User: The target is a nucleotidyltransferase from Flavobacterium. Where does this nanobody sit on it?

Target: MENQDIRWKQRFQHFVNAFKQLKNAKQLKSERAFTELELQGVIQAFEVSQELSWKVMKDFLEEQGKTDLFGSKNAVKEAFNVGLILNGEIWLEMIKSRNITSHIYDQTEVLAILEIILNDYFPVFIGFEEKMKTYL

Starting nanobody: QVQLQESGGGLVQAGGSLRLSCAASGSISSESIMTWYRQAPGKQREWVATMVPGGSIRYASSVEGRFTLSRDNAKNTVYLQMNSLKPEDTAVYYCNLIDPSGSYWGQGTQVTVSS

Structure prediction before any mutation:
Amino acid sequence: MENQDIRWKQRFQHFVNAFKQLKNAKQLKSERAFTELELQGVIQAFEVSQELSWKVMKDFLEEQGKTDLFGSKNAVKEAFNVGLILNGEIWLEMIKSRNITSHIYDQTEVLAILEIILNDYFPVFIGFEEKMKTYL
Amino acid sequence: QVQLQESGGGLVQAGGSLRLSCAASGSISSESIMTWYRQAPGKQREWVATMVPGGSIRYASSVEGRFTLSRDNAKNTVYLQMNSLKPEDTAVYYCNLIDPSGSYWGQGTQVTVSS
């Protein structure tokens, strides 16, 4: 009850829900090829997970007394500086990739970024989810 | 606004090497995704390799360990080094760039690997 009133914990629940879609996609890929609709769903799950994750970082750090955390890049850098996340370079890379995904219309283009999302970004989200759970 | 020009294709014997180049006529954003695709006659276009802005690179399983993707920002050029070529690598190879302004394709370069 009190945990659900804390801003970063409420947003973290939304992250968990969004990231669950990406986990389901990774499992589904091991079973069969994606449909076109599912491919777009993977892109959306990545975009939402990336956006919610840095906002969780911002909310958490503000609860810890940090101020003036503006935007995703600043939140990610500070989270890395204080040891909340590892692999800061990949987190910054995801911000750039997320900015590009709005221009991915073709199934072939989706397949290209899909490999990066599910093999390079996915483990970083796993580590983030596990880390934030230790603070619940 | 970005025009891409592939080059470096040709005829090579199996086991040989080629280096493909993809040169951009406009500035390549540091925030671009660069991908190589290939298409053999009568087949669907196949993903080969992708580099994202932060430098992460992924390869199709059929080429991993044989092909190397690299970038020379000073020359606005991306390279695909293809080693240990096989007849099944025969295809037209296409370069694709996606950045915040859009998605851009080159015209392709033919690679033919004889047995």

Model: On a mostly helical patch, where the target's nonpolar Ile100, Ala112 and Ile116 lie among its acidic Glu93, Glu109, Glu115 and Asp120. All three binder CDRs make contact, as do framework residues Tyr37, Arg45, Trp47 and Trp105. Numbering is sequential along each chain, without an antibody scheme. Structures and outcomes alike are computed predictions, not measurements. Each candidate is made from, and compared with, the best design so far, the incumbent.

User: Is a candidate with tyrosine in place of Ile33 and tryptophan in place of Val52 worth synthesizing for tighter binding?

Model: No, it is predicted to bind far worse. In CDR1, Ile33 rests against target Ile100, while CDR2's Val52 meets target Glu93 and Ile116. The candidate has no reliable placement. The rings may be too bulky, though neither is tested alone.

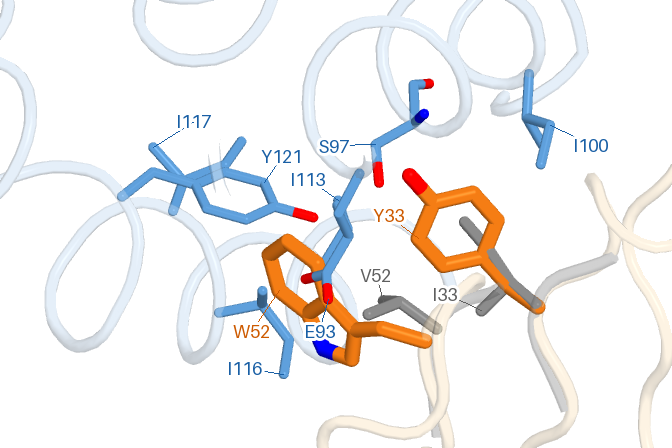
Tyr33 and Trp52 are overlaid on the incumbent's pose near target Ile100 and Ile116, with old side chains gray, new ones orange and target residues blue. Here and below, any dashes link polar atoms that lie close in one sampled model; the text goes by what most predictions agree on, which may be fewer bonds.

User: Should tyrosine in place of Val52 be considered a downgrade?

Model: Yes, a large predicted downgrade. This mutation alone leaves the binding mode uncertain, suggesting that the space beside target Glu93 and Ile116 cannot take an aromatic ring.

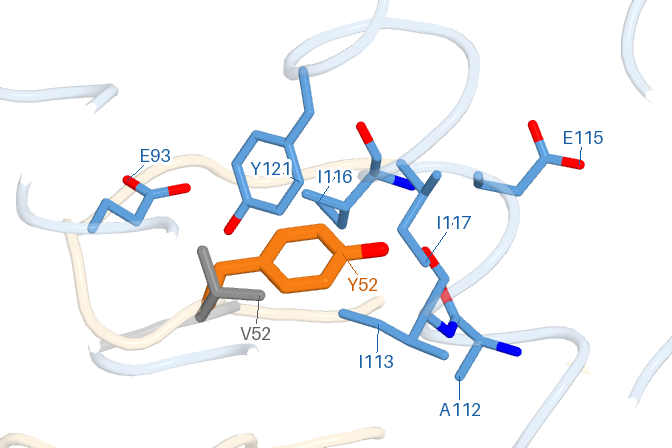
Tyrosine in place of Val52 is overlaid on the incumbent's pose near target Glu93 and Ile116.

User: Suppose glutamate were in place of Asp99. Would the binder be poorer?

Model: No, it is expected to be about as good. This CDR3 aspartate only grazes target Ile100 and His103, so little seems lost when glutamate makes no lasting contact.

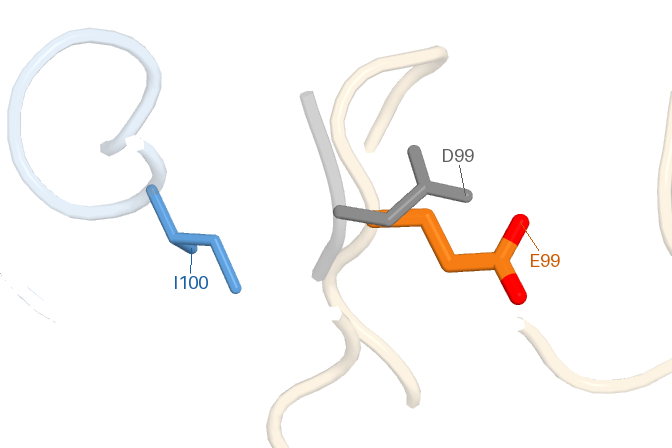
Glutamate in place of Asp99 appears with target Ile100.

User: How would tyrosine in place of Val52, plus serine in place of Gly102, change engagement?

Model: They greatly weaken predicted engagement, leaving no dependable pose. Gly102 in CDR3 only brushes target His103. The tyrosine is damaging by itself, so serine's effect is unknown.

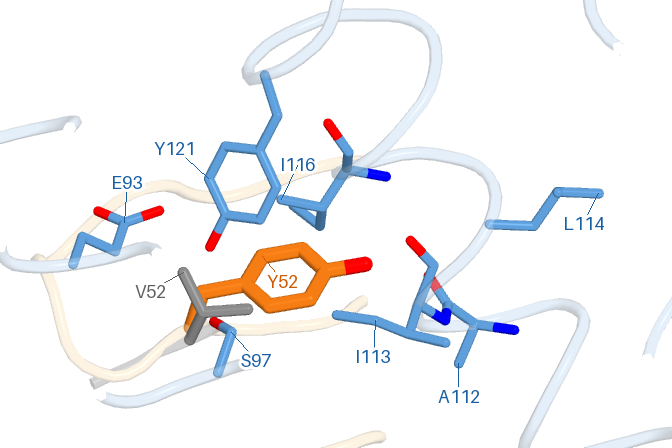
Tyrosine in place of Val52 is laid onto the incumbent's pose beside target Glu93 and Ile116.

User: Is lysine in place of Ser103 worth making?

Model: Probably not; predicted binding looks unchanged. In CDR3, serine's hydrogen bond to target Glu109 becomes a salt bridge, and lysine also bonds to the backbone of target His103. Binder Tyr37 loses its hydrogen bond to target Thr108, perhaps offsetting those gains.

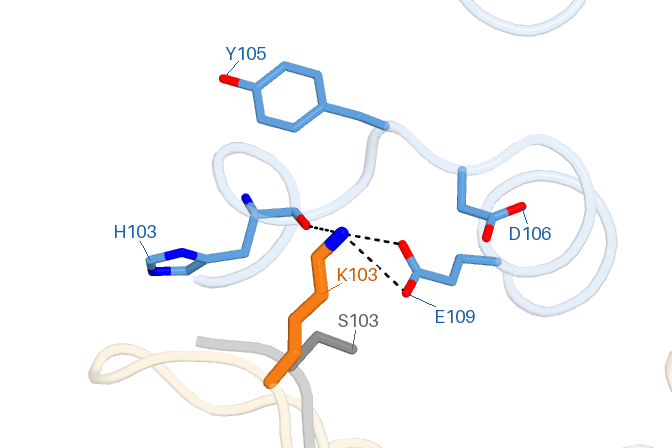
Lysine in place of Ser103 appears with target His103 and Glu109.

User: Would methionine in place of Ser56, with leucine in place of Arg58, be a downgrade?

Model: Yes, a severe one in the predictions. In CDR2, Ser56 hydrogen-bonds to target Glu93 and Arg58 pairs with target Asp120. Nonpolar side chains can supply neither interaction, which may explain why the pair finds no convincing placement.

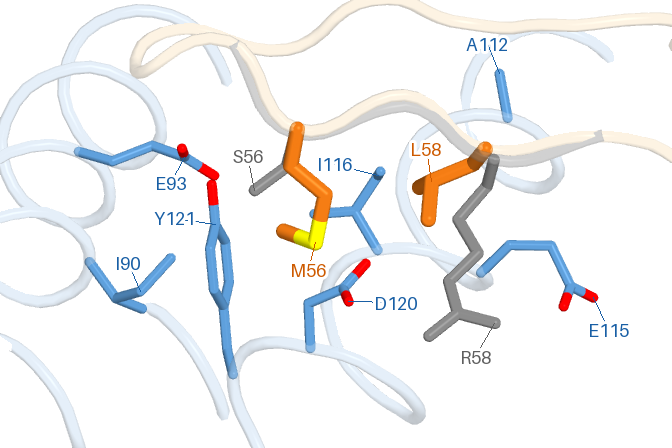
Met56 and Leu58 are overlaid on the incumbent's pose near target Glu93 and Asp120.

User: With histidine in place of both Val52 and Ile98, would the binder be poorer?

Model: Yes, it is predicted to be far poorer, with an uncertain pose. CDR3's Ile98 lies against target Ile100 and Glu109. Both mutations put polar rings where aliphatic side chains fit, and either could be responsible.

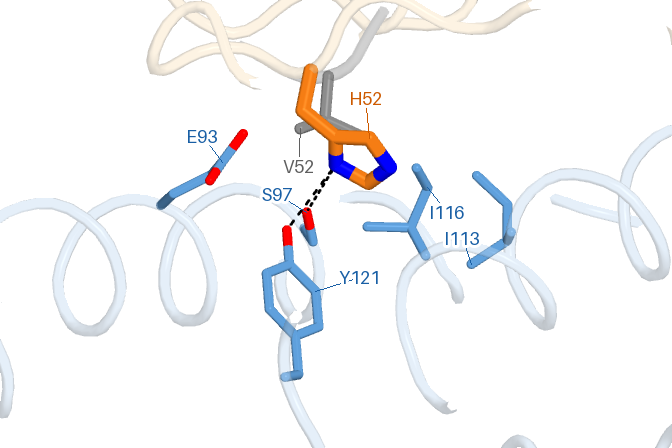
Histidine in place of Val52 appears with target Glu93 and Ile116.

User: What would asparagine in place of Ser101 do to engagement?

Model: It leaves modelled engagement about the same. Either small polar residue merely skims target His103, so this CDR3 position seems peripheral.

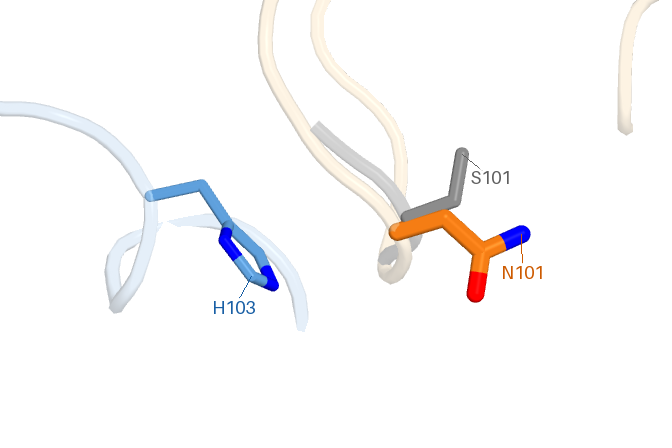
Asparagine in place of Ser101 appears with target His103.

User: Does lysine in place of Asn96 merit synthesis?

Model: No, it is predicted to bind worse. This CDR3 asparagine hardly reaches target Glu109, whereas lysine forms salt bridges with target Asp106 and Glu109. Those favorable-looking contacts do not explain the decline.

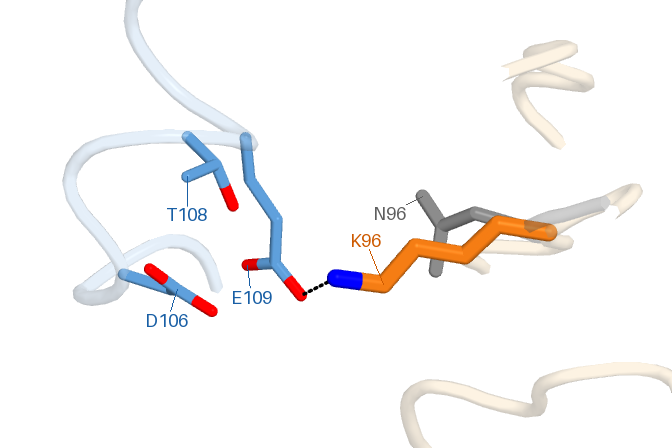
Lysine in place of Asn96 appears with target Asp106 and Glu109.

User: Is glutamate in place of Ile98, with serine in place of Asp99, a downgrade?

Model: Yes, a large computed downgrade, without a trustworthy pose. Glutamate would replace nonpolar packing against target Ile100 with a negative charge near target Glu109. Repulsion is plausible, but serine's share cannot be separated.

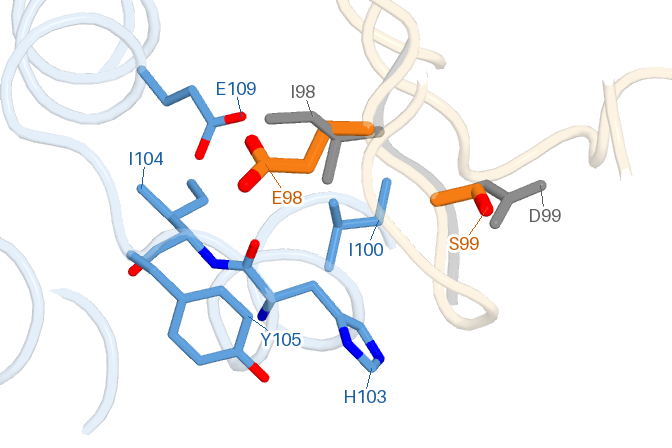
Glu98 and Ser99 are overlaid on the incumbent's pose near target Ile100, His103 and Glu109.

User: Suppose leucine were in place of Val52. Would binding suffer?

Model: No, it is predicted to improve, and this candidate replaces the starting design as the incumbent. Leucine keeps valine's contacts with target Glu93 and Ile116, perhaps filling the space better without a ring's bulk. Binder Tyr37 gains a hydrogen bond to the backbone of target Glu109 and contact with target Leu111, although binder Pro53 and Arg58 lose some packing.

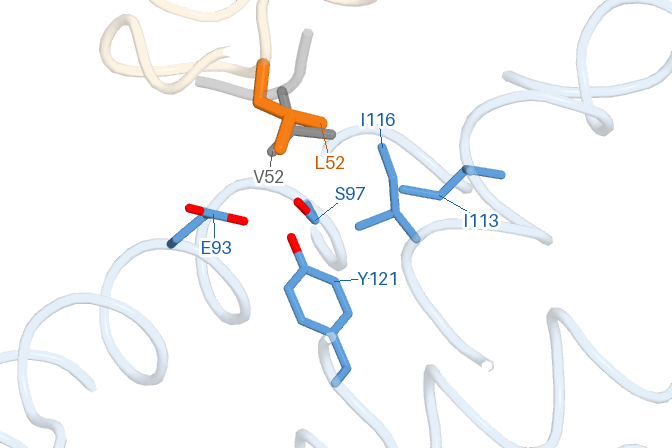
Leucine in place of Val52 appears with target Glu93 and Ile116.

User: How would arginine in place of Pro100 and leucine in place of Ser103 affect engagement?

Model: They sharply weaken predicted engagement. In CDR3, proline's packing against target Ile100 gives way to a backbone hydrogen bond with target His103, and leucine touches target Glu109 without serine's hydrogen bond. Binder Tyr37 also loses its bonds to the target backbone. These losses may matter together, but neither mutation is isolated.

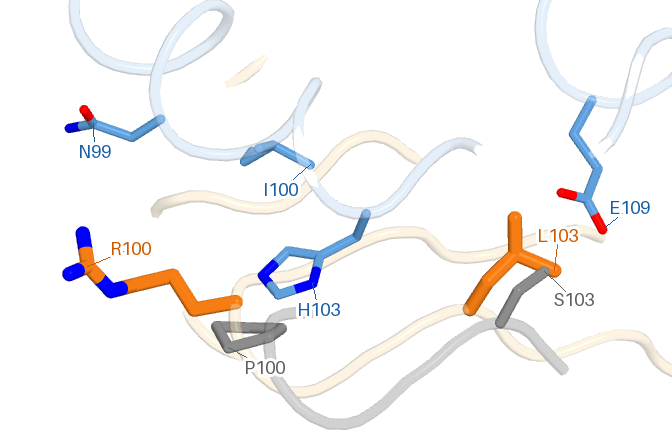
Arg100 and Leu103 appear with target Ile100, His103 and Glu109.

User: Is tyrosine in place of Leu52, with arginine in place of Ser103, worth synthesizing?

Model: No, expected binding is far worse, and no clear pose emerges. Leucine's fit against target Ile116 and serine's bond to target Glu109 are both at stake. The result matches the earlier tyrosine candidates, so it says little about arginine.

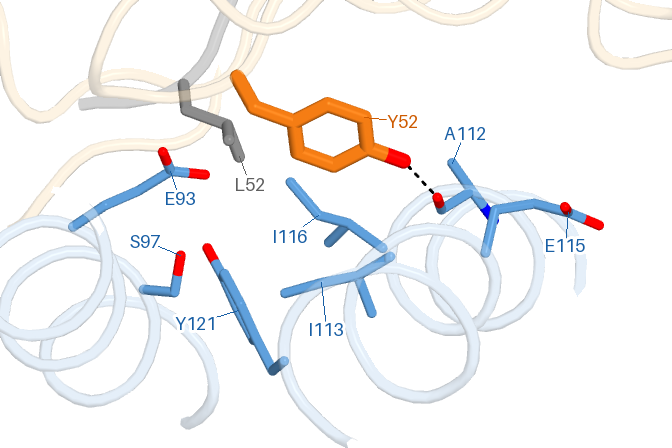
Tyrosine in place of Leu52 appears with target Glu93 and Ile116.

User: Should leucine in place of both Ile33 and Ile57 count as a downgrade?

Model: No, it is a predicted upgrade, and both mutations join the incumbent. Leu33 touches target Ile100 more lightly than isoleucine does, and CDR2 position 57 has no persistent contact either way. Binder Pro53 takes over from Pro100 in packing against target Ile100. These shifts do not clearly explain the gain or single out either leucine.

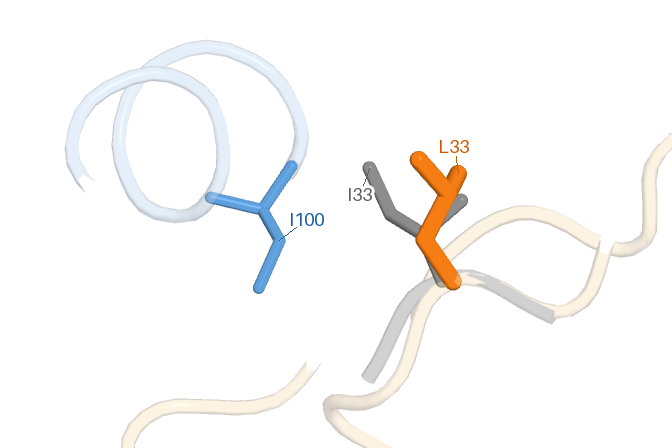
Leucine in place of Ile33 appears with target Ile100.

User: With aspartate in place of Ser30, would the binder be poorer?

Model: No, it is modelled as about equally good. Neither residue holds a target contact at this CDR1 position, so the added charge probably goes unused.

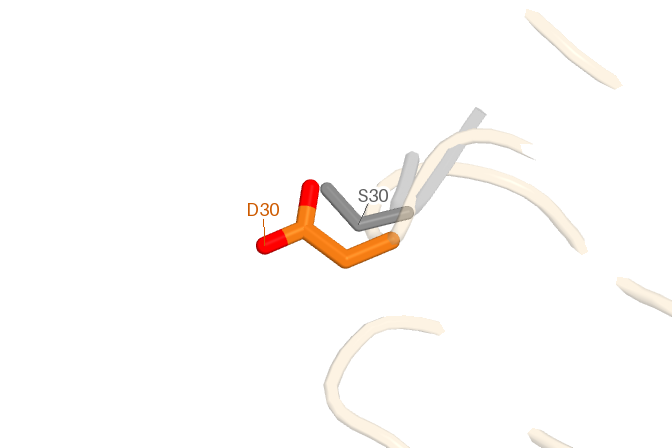
Aspartate in place of Ser30 has no target residue near enough to draw.

User: How would aspartate in place of Glu31 change engagement?

Model: It leaves predicted engagement essentially unchanged, so the incumbent stays. In CDR1, both acids make only glancing contact with target Lys96 and Ile100, and the shorter reach seems unimportant.

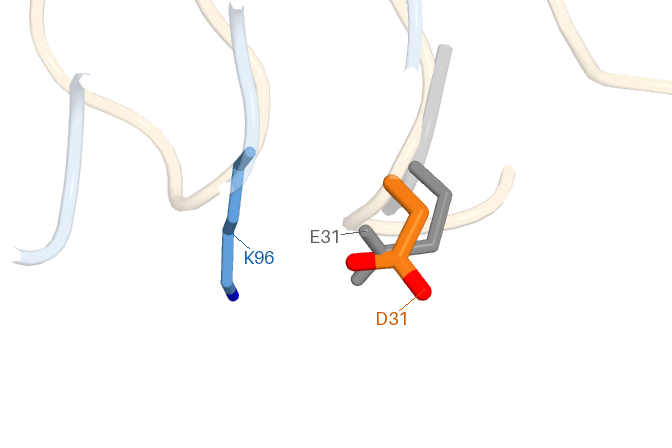
Aspartate in place of Glu31 appears with target Lys96.

User: Is arginine in place of Ser56 worth making for tighter binding?

Model: Yes, likely so: predicted binding improves, making this the incumbent. Serine hydrogen-bonds to target Glu93, whereas arginine forms salt bridges with target Glu93 and Asp120 and leans on target Ile90. Its length and positive charge appear to suit this acidic edge. Binder Arg58 also gains a salt bridge to target Glu115, though binder Trp47 and Thr50 lose contact with target Ile116.

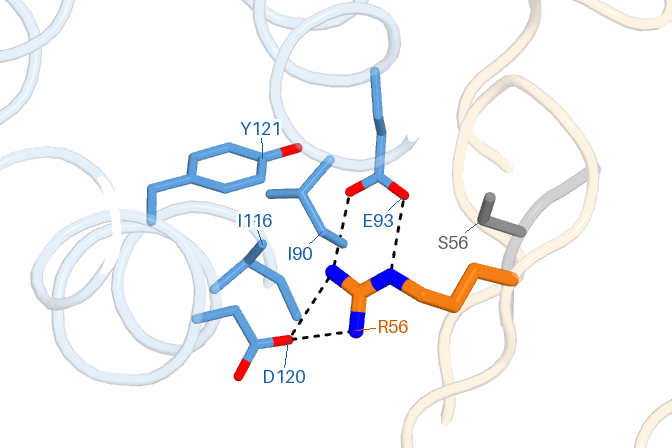
Arginine in place of Ser56 appears with target Ile90, Glu93 and Asp120.

User: Which design is best overall?

Model: The one carrying Leu33, Leu52, Arg56 and Leu57. It is predicted to bind far better than the starting nanobody, with a confidently modelled interface.

Final nanobody: QVQLQESGGGLVQAGGSLRLSCAASGSISSESLMTWYRQAPGKQREWVATMLPGGRLRYASSVEGRFTLSRDNAKNTVYLQMNSLKPEDTAVYYCNLIDPSGSYWGQGTQVTVSS

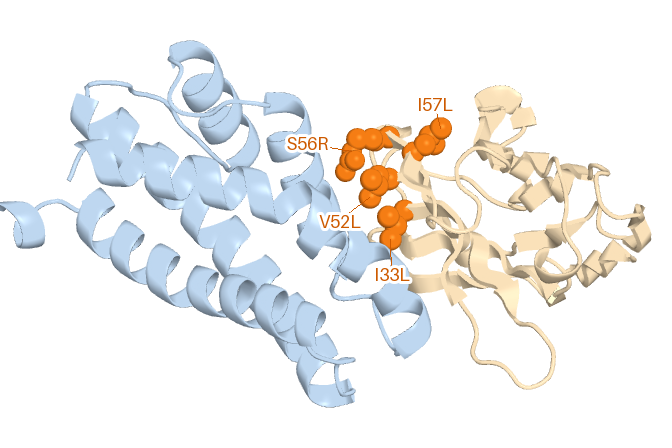
The final complex shows the target in pale blue, the binder in pale orange and the mutated side chains as orange spheres.

User: What does this target want from a binder?

Model: In CDR2, the predictions favor an aliphatic side chain at 52, leucine over valine, against target Ile116, and arginines at 56 and 58 facing target Glu93, Glu115 and Asp120. They favor nonpolar packing from binder Leu33, Ile98 and Pro100 around target Ile100, and a polar partner for target Glu109 at binder position 103. The framework contributes too, though no mutation tests it: Tyr37, Arg45 and Trp105 gather around target Thr108, and Trp47 covers target Ala112.

Conservative mutations at binder positions 30, 31, 99 and 101 change little. The predictions argue against rings at 52 and against lysine at 96, despite its salt bridges. Less certainly, since the evidence comes from paired mutations, they also discourage polar residues at 98, nonpolar ones at 56 and 58, and arginine at 100 combined with leucine at 103.